# An antibody Fv against a tail fiber protein, mutant by mutant

The binder covers a helix of the tail fiber protein, the short loop that follows it and the start of the next helix. This surface mixes aliphatic side chains with polar and charged ones. All structures and effects on binding described here are computed predictions, not measurements.

Target: MTKRIVLLNESSTTQLLNAVHYDIETSVNLISTVVLLDTGKVANDKAIAGILTDLEPGSSASITLNGKVFNILLTD

Starting Fv: VH: QVQLQQWGAGLLKPSETLSLTCAVYGGSVRNAILSWIRQPPGKGLEWIGEILVGLSPNYNPSLKSRVTMSVDTSKNQFSLKVSSVTAADTAVYFCARLEVRGGLTEVWGKGTTVTVSS VL: QSVLTQPPSASGTPGQRVSISCSGSSSNIGDYSVWWYQQLPGTAPKLLIFNDDERPSGVPDRFSGSKSGTSASLAISGLRSEDEADYYCAAIDSSLNAQVFGTGTKVTVL

Computed backbone of the complex, before any changes:
């Protein structure tokens, strides 16, 4: 039931999020909250939602949020 | 409409541990940034730290060795401890909750005055 | 030890525009967004501006923020007596690895 999202920024910071993938709206909120903690700026929720919608289990995607590059990995 | 209610001991002796609690009503301690901020009498705001449930807390480095924040999800509360207090820790202490979802909402407690006797 | 410097006071008459500066550096305002808070006498701070220039729901549009380089500014247009308060900028500072508040500005309505 629990999947992990791994976030890597320009500083190679790894973040693990549990139970995010079962609710897109909750997942967007949690990711944007983590991005806010890391960058000090509220991220574009629509961009995050787009990445999560297209992401397959075991895959990752690269996205620029608030001028910093993040990799979002969805574990299987 | 989220509301915060905070409490704790207001009068301490030097070397004691400050302990404050903040209860969240109308919202959850989950999926929100939970913070403590203090304001010494007649002075500006000082950020103490923040926590997001599931992640390690971030603390102001000048206080980090003496500060512990925790969250009790079953009671929907979060807490601050500051060990080895001195007169320099005399301040009004505020809790705050920031939720990004739904158009960004930040709510603050009314403050708790903490006095450390000299 | 404050890395975000504000003028200690600013004043205006009702209806005027008042601006408050927040001077920082590349380790804070240069790389991170600026947030602004209003603290009415005897109360907790209230968020006025986030992400340099965005307003939360319920904050009047006569409050506006801007940022250029390593400095930020809060403007209050149409000044009212209820705007008499202390105002703080805030940002992350990467050198301190902490959120920092500005030194604060007391706005007086004449």
């Amino acid at each position: 039931m629990t999947k992990r999202i791994v976030l890597l920024n320009e500083s190679s910071t790894t973040q693990l999020l549990n139970a995010v993938h079962y609710d897109i709206e909750t997942s967007v909120n949690l990711i944007s909250t983590v991005v806010l903690l890391d960058t000090g700026k509220v991220a574009n929720d629509k961009a995050i939602a787009g990445i999560l919608t297209d992401l397959e289990p075991g895959s990752s995607a690269s996205i620029t949020l608030n001028g910093k590059v993040f990799n979002i990995l969805l574990t299987d | 409409q989220v509301q915060l209610q905070q409490w704790g001991a207001g009068l301490l002796k030097p070397s004691e541990t400050l302990s404050l609690t903040c209860a969240v009503y109308g919202g959850s301690v989950r999926n929100a940034i939970l913070s403590w901020i203090r304001q010494p009498p007649g002075k500006g705001l000082e950020w103490i730290g923040e926590i997001l449930v599931g992640l390690s807390p971030n603390y102001n480095p000048s206080l980090k060795s003496r500060v512990t924040m925790s969250v009790d999800t079953s009671k929907n509360q979060f807490s601050l401890k500051v060990s080895s207090v001195t007169a320099a820790d005399t301040a009004v202490y505020f809790c705050a909750r920031l939720e990004v979802r739904g158009g960004l909402t930040e709510v603050w407690g009314k403050g708790t005055t903490v006095t450390v006797s000299s | 030890q404050s890395v975000l410097t504000q003028p200690p006071s600013a004043s205006g008459t009702p209806g005027q525009r008042v601006s408050i500066s927040c001077s920082g550096s590349s380790s804070n305002i240069g790389d991170y967004s600026v947030w602004w808070y209003q603290q009415l006498p005897g109360t907790a701070p209230k968020l006025l501006i986030f992400n340099d220039d965005e307003r939360p729901s319920g904050v009047p549009d006569r409050f506006s923020g801007s940022k250029s380089g390593t400095s930020a500014s809060l403007a209050i247009s149409g000044l009212r007596s209820e705007d008499e308060a202390d105002y703080y900028c805030a940002a992350i500072d990467s050198s301190l690895n902490a959120q920092v508040f500005g030194t604060g500005t007391k706005v007086t309505v004449l």

Binder residues carry HC for the heavy chain or LC for the light chain, and unprefixed residues belong to the target. Numbering is sequential along each chain and follows no antibody scheme. Each mutant is made from the running best and compared with it.

At the start, HC I33, HC E50, HC L52 and HC L98 cover the helical patch of T33, L36 and L37, while HC R101 forms a salt bridge with E25. The light chain lies mainly over the stretch from T39 to V42.

## The helix face and the adjoining loop

The mutant pairing HC E50G with HC V100I comes out behind the start in the prediction. Before the edits, HC E50 rests on L37, and HC V100 grazes N29, S32, T33, L36 and V42. The mutant cannot be placed reliably on the target, so its contacts offer no explanation.

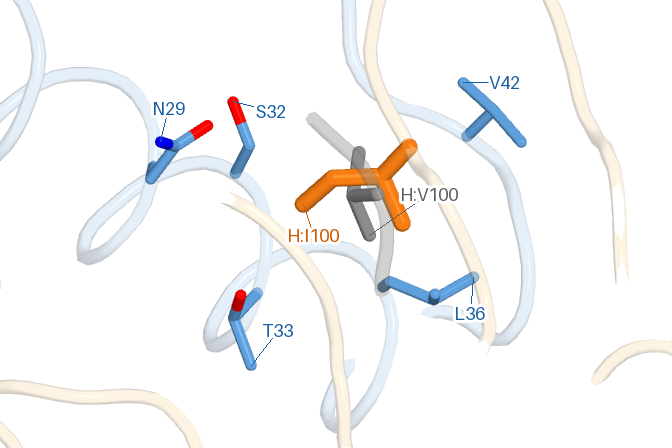
HC V100I, with the old side chain in gray, the new one in orange and target N29, S32, T33, L36 and V42 in blue. Here and below, any dashes link polar atoms that lie close in one sampled model; some don't hold up in repeat predictions, and the text doesn't count them.

LC S33G, in CDR-L1, is far superior by the score and becomes the running best. Serine hydrogen-bonds to the backbone of G40, whereas glycine pairs its own backbone with that of T39. LC D52 gains a salt bridge with K41 and LC I92 meets T39, although LC K67 brings a like charge near K41. Removing the side chain probably lets the two backbones settle closer together.

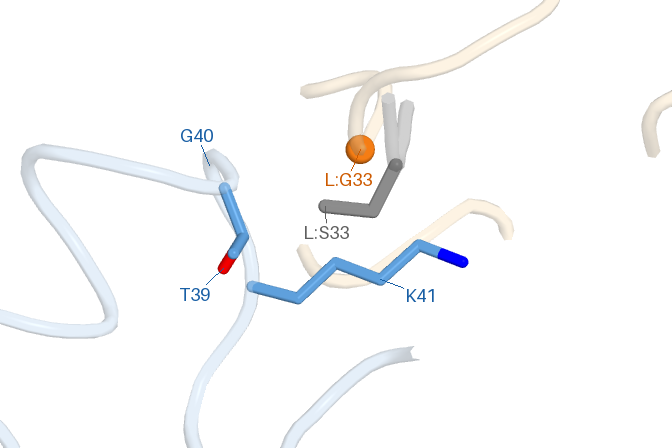
LC S33G beside target T39, G40 and K41.

With LC N51L, in CDR-L2, the prediction puts the mutant far behind. Asparagine lies against K41 and V42 and hydrogen-bonds to the V42 backbone. Leucine is similar in size but lacks the amide that makes this bond. That is a likely cause, though the mutant gives no dependable pose to confirm it.

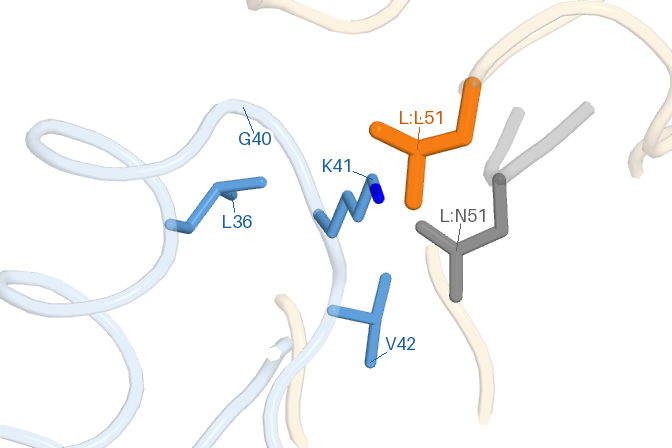
LC N51L with target L36, G40, K41 and V42.

HC V100P together with LC I92L is inferior by the score. Proline presses on S32, T33, L36 and V42, which valine only grazes, and the LC 92 contact moves from T39 to G40. HC R101 gains a salt bridge with D45 but loses its backbone hydrogen bond to N29, and LC G33 loses its bond to T39. The added packing may not repay those backbone losses.

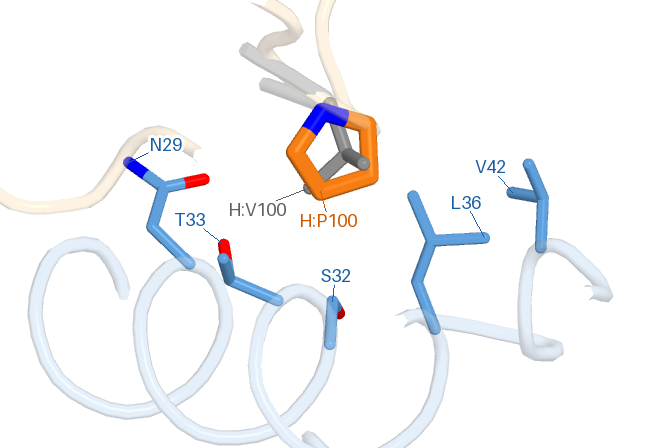
HC V100P with target N29, S32, T33, L36 and V42.

## The heavy-chain loops and the light-chain rim

Combining HC L52F, HC E99R and HC R101G brings the mutant out ahead in the prediction, and all three edits are carried forward. In CDR-H2, phenylalanine keeps T33 and trades L37 for L30. In CDR-H3, HC R99 lies against N29, where glutamate has no lasting contact, and HC G101 gives up side-chain packing on E25 and N29 but keeps the backbone bond to N29.

Nearby, HC V100 settles on T33 and the HC G102 backbone bonds to D45, while HC I33 and HC L98 leave L36. CDR-H3 appears to reseat along the helix, but no single edit can take the credit.

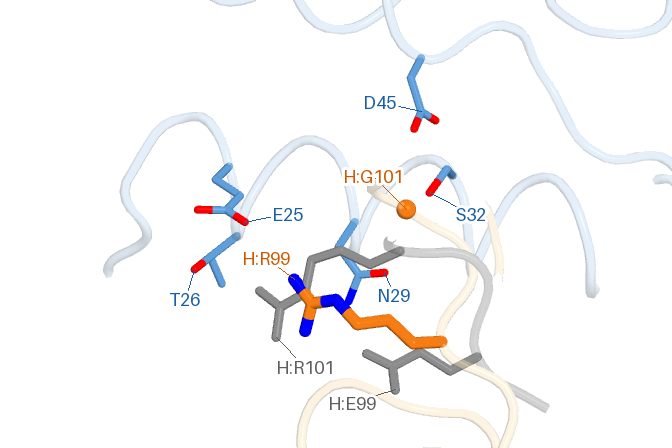
HC R101G and HC E99R with target E25, T26, N29, S32 and D45.

HC N58D with LC D31Y is about level by the score, so the running best stands. HC 58 loses a faint contact with L37, and LC 31 goes from brushing T39 and K41 to brushing only K41. Both positions seem peripheral.

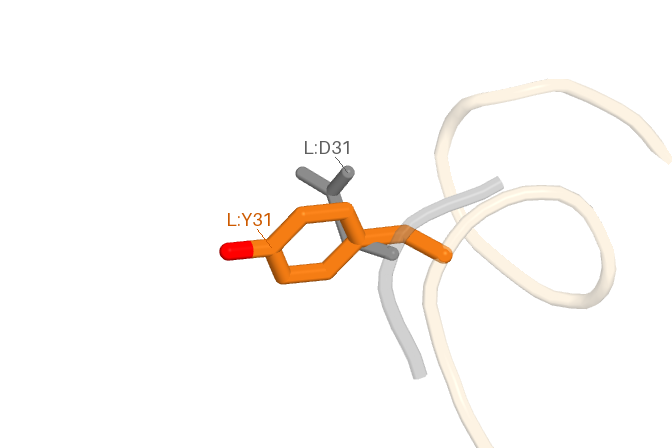
LC D31Y, with no target residue close enough to be drawn.

The mutant carrying HC R99Y, LC G33Q and LC N51V comes out far behind in the prediction. Tyrosine still lies on N29. Valine stays against V42 but cannot bond to its backbone, and glutamine takes up that bond while the LC 33 link to G40 disappears. HC V100 and LC W35 lose L36, and HC G102 loses D45, suggesting a shift across the whole interface.

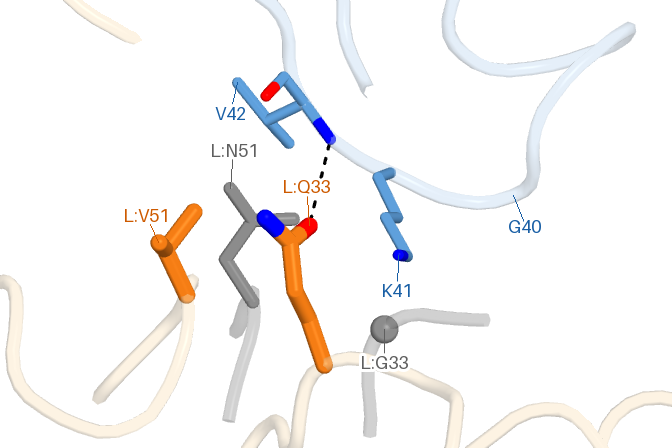
LC G33Q and LC N51V with target G40, K41 and V42.

HC V100D plus LC G33T is far inferior by the score. In the running best, the valine sits on S32, T33 and L36, and the glycine bonds to the G40 backbone. No trustworthy pose emerges for the mutant. Burying a carboxylate against the helix could be costly, as could wedging a branched side chain between the backbones.

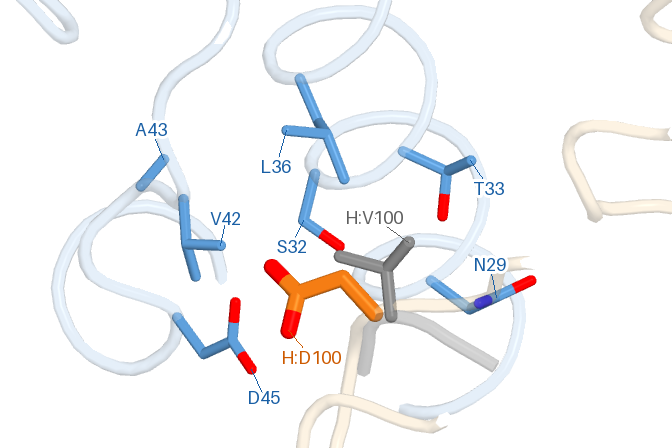
HC V100D with target N29, S32, T33, L36, V42, A43 and D45.

Together, HC F52T, HC V100S and LC D31Q fall far behind in the prediction. Threonine only skims T33 and L37, where phenylalanine covers L30 and T33. Serine exchanges valine's packing for a hydrogen bond to S32, and LC 31 remains marginal. Lost nonpolar contact along the helix is the plausible cost.

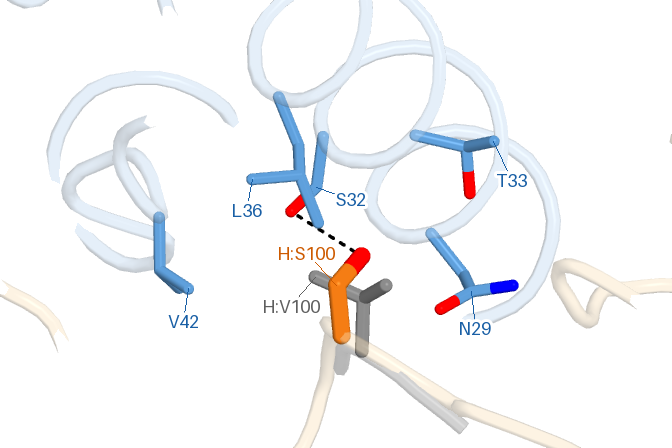
HC V100S with target N29, S32, T33, L36 and V42.

## Around T33 and L37

By the score, the mutant with HC E50V, HC F52T and LC F50Y is inferior. HC 50 loses its slight contact with L37, and threonine again fails to replace the ring's packing on L30 and T33. The framework residue LC 50 meets V42 with either aromatic side chain. HC 52 shows the clearest loss, although its effect is not isolated.

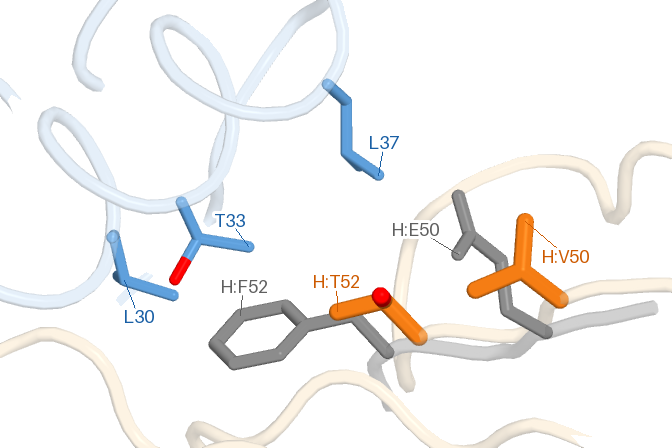
HC F52T and HC E50V with target L30, T33 and L37.

HC E50W alone comes out about even in the prediction and is not kept. Tryptophan rests against L37, which glutamate scarcely reaches, but the extra contact brings no predicted advantage.

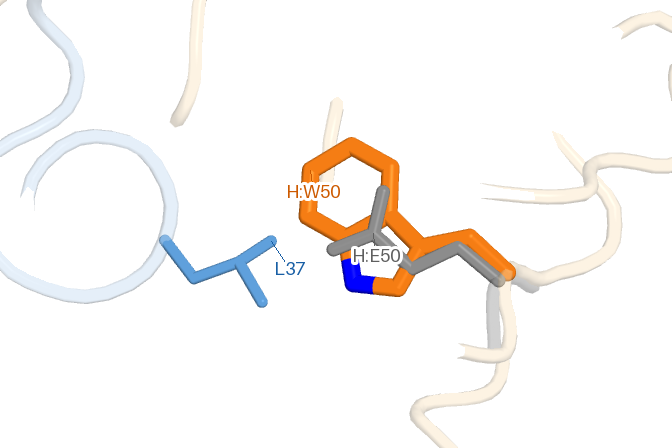
HC E50W beside target L37.

HC F52L with HC G102L is superior by the score and becomes the running best. HC 52 returns to its starting leucine, covering T33 and L37 in place of L30 and T33. HC L102 keeps the backbone bond to D45 and adds packing against E25 and V28, while HC N31 picks up L30. Covering more of the helix is a reasonable explanation, but the two edits are not separated.

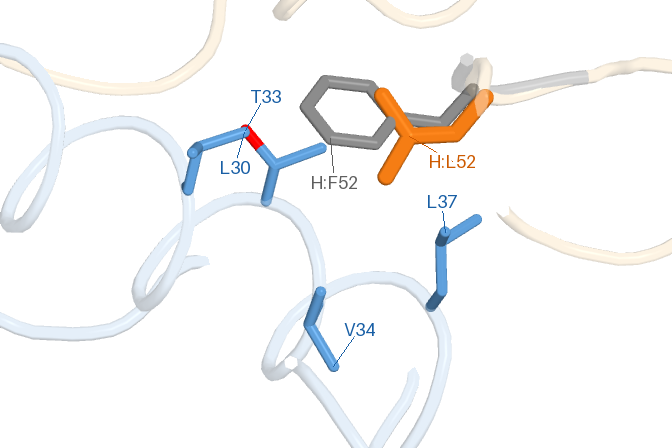
HC F52L with target L30, T33, V34 and L37.

Pairing HC E50W with HC R99S leaves the mutant far behind in the prediction. Tryptophan again reaches L37, but serine loses arginine's contact with N29. The HC N31 backbone bond to N29 also goes, as does HC V100 packing on L36. Since HC E50W alone is neutral on the previous running best, HC R99S is the likelier cause.

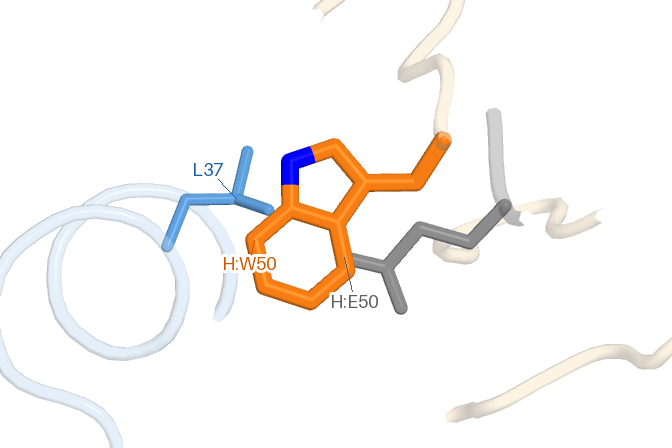
HC E50W next to target L37.

## CDR-H3 around E25, V28 and N29

HC G101P, HC L102D and LC G33A make a mutant that is far inferior by the score. Proline touches N29 but, lacking a backbone NH, cannot donate a hydrogen bond as glycine can, and the bond to N29 is lost. Aspartate loses E25, V28 and D45. Alanine meets K41 in place of the bond to G40. Any of these losses could contribute.

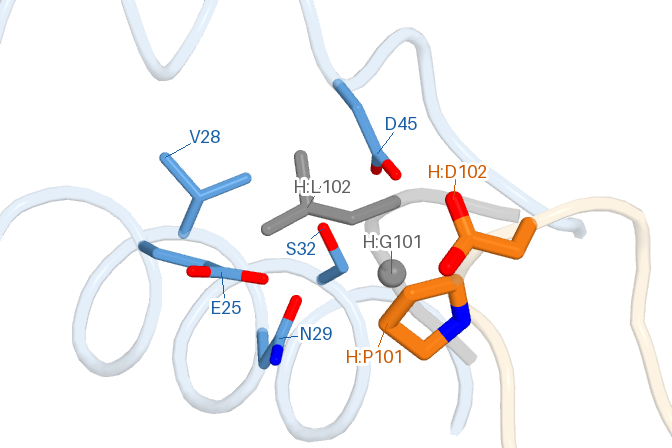
HC G101P and HC L102D with target E25, V28, N29, S32 and D45.

The combination of HC L102D, HC E106I and LC S94D comes out far behind in the prediction. Neither HC 106 nor LC 94 holds a contact before or after, which points toward HC 102. Aspartate there loses all of leucine's contacts, perhaps because E25 and D45 repel it. HC N31 and HC R99 also lose their hold on N29.

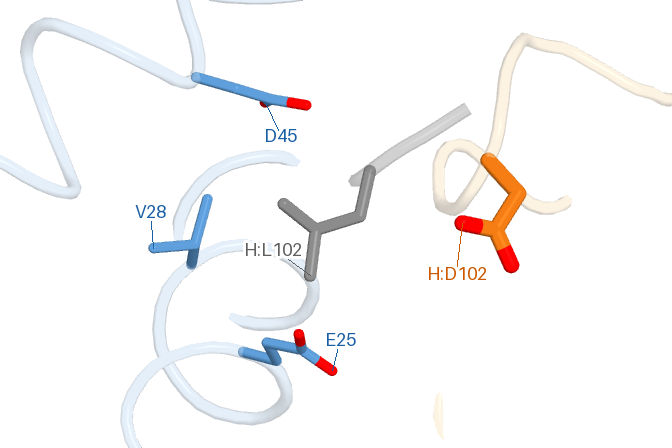
HC L102D with target E25, V28 and D45.

HC G101N with HC L102H is far inferior by the score. Asparagine replaces the backbone bond to N29 with a side-chain bond and packing. Histidine bonds to E25 but gives up leucine's packing and the D45 bond. HC I33, HC E50 and HC L98 regain their starting contacts on L36 and L37, as in both HC L102D mutants, so the heavy chain may be slipping back to its earlier seat.

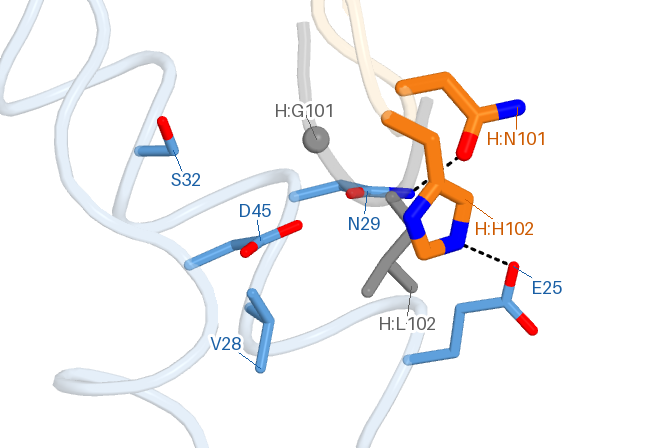
HC L102H and HC G101N with target E25, V28, N29, S32 and D45.

With HC N31D, HC R99E and HC V100F, the mutant lands far behind in the prediction. All three original residues engage N29, with HC N31 also on L30 and HC V100 on S32, T33 and L36. The new pose is too uncertain to read. Added negative charge and an oversized ring are both possible causes.

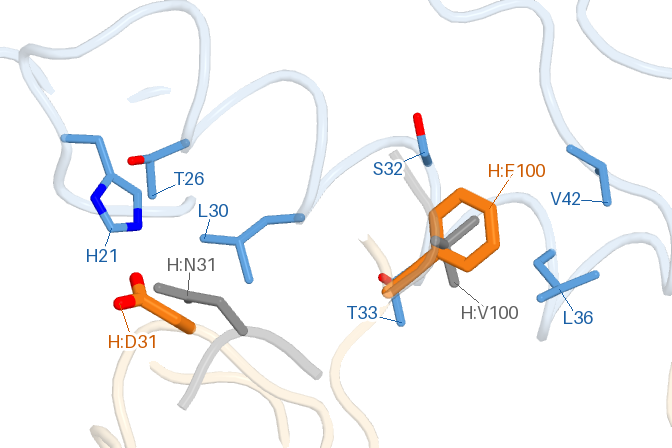
HC V100F and HC N31D with target residues including L30, S32, T33, L36 and V42.

## The whole interface

The overall best is the mutant produced by HC F52L and HC G102L. It differs from the start by HC E99R, HC R101G, HC G102L and LC S33G. It is far superior to the start by the score, and its interface is predicted with confidence.

Final Fv: VH: QVQLQQWGAGLLKPSETLSLTCAVYGGSVRNAILSWIRQPPGKGLEWIGEILVGLSPNYNPSLKSRVTMSVDTSKNQFSLKVSSVTAADTAVYFCARLRVGLGLTEVWGKGTTVTVSS VL: QSVLTQPPSASGTPGQRVSISCSGSSSNIGDYGVWWYQQLPGTAPKLLIFNDDERPSGVPDRFSGSKSGTSASLAISGLRSEDEADYYCAAIDSSLNAQVFGTGTKVTVL

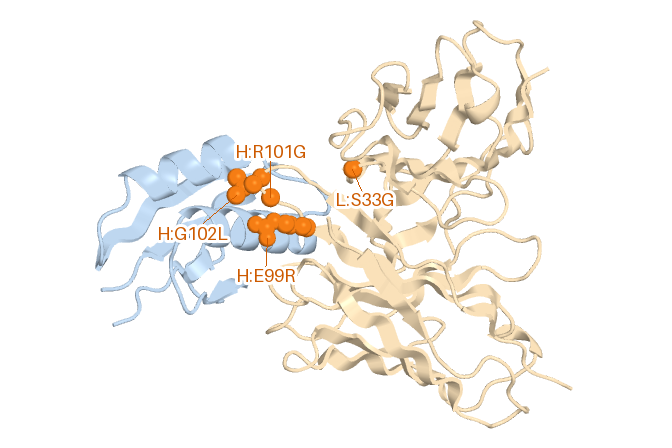
The final complex, with the target in pale blue, the binder in pale orange and side chains that differ from the start as orange spheres.

At the target's loop, the predictions favor close backbone contact: glycine at LC 33 next to G40, and asparagine at LC 51 bonding to V42. These are the firmest preferences, since each is tested by a lone edit. LC W35, LC F50 and HC L104 supply nonpolar packing around V42.

Along the helix, the evidence comes mostly from combined edits. The predictions favor arginine at HC 99 against N29, valine at HC 100 on S32, T33 and L36, glycine at HC 101, and leucine at HC 102 on E25 and V28. This arrangement goes with backbone hydrogen bonds to N29 and D45. HC 52 suits a sizeable hydrophobic residue, leucine or phenylalanine, whereas extra bulk at HC 50 adds no predicted benefit.

For predicted binding, the things to avoid are a side chain at LC 33, an aliphatic residue at LC 51, threonine at HC 52, acidic residues at HC 99, HC 100 or HC 102, and new side-chain contacts that cost backbone hydrogen bonds.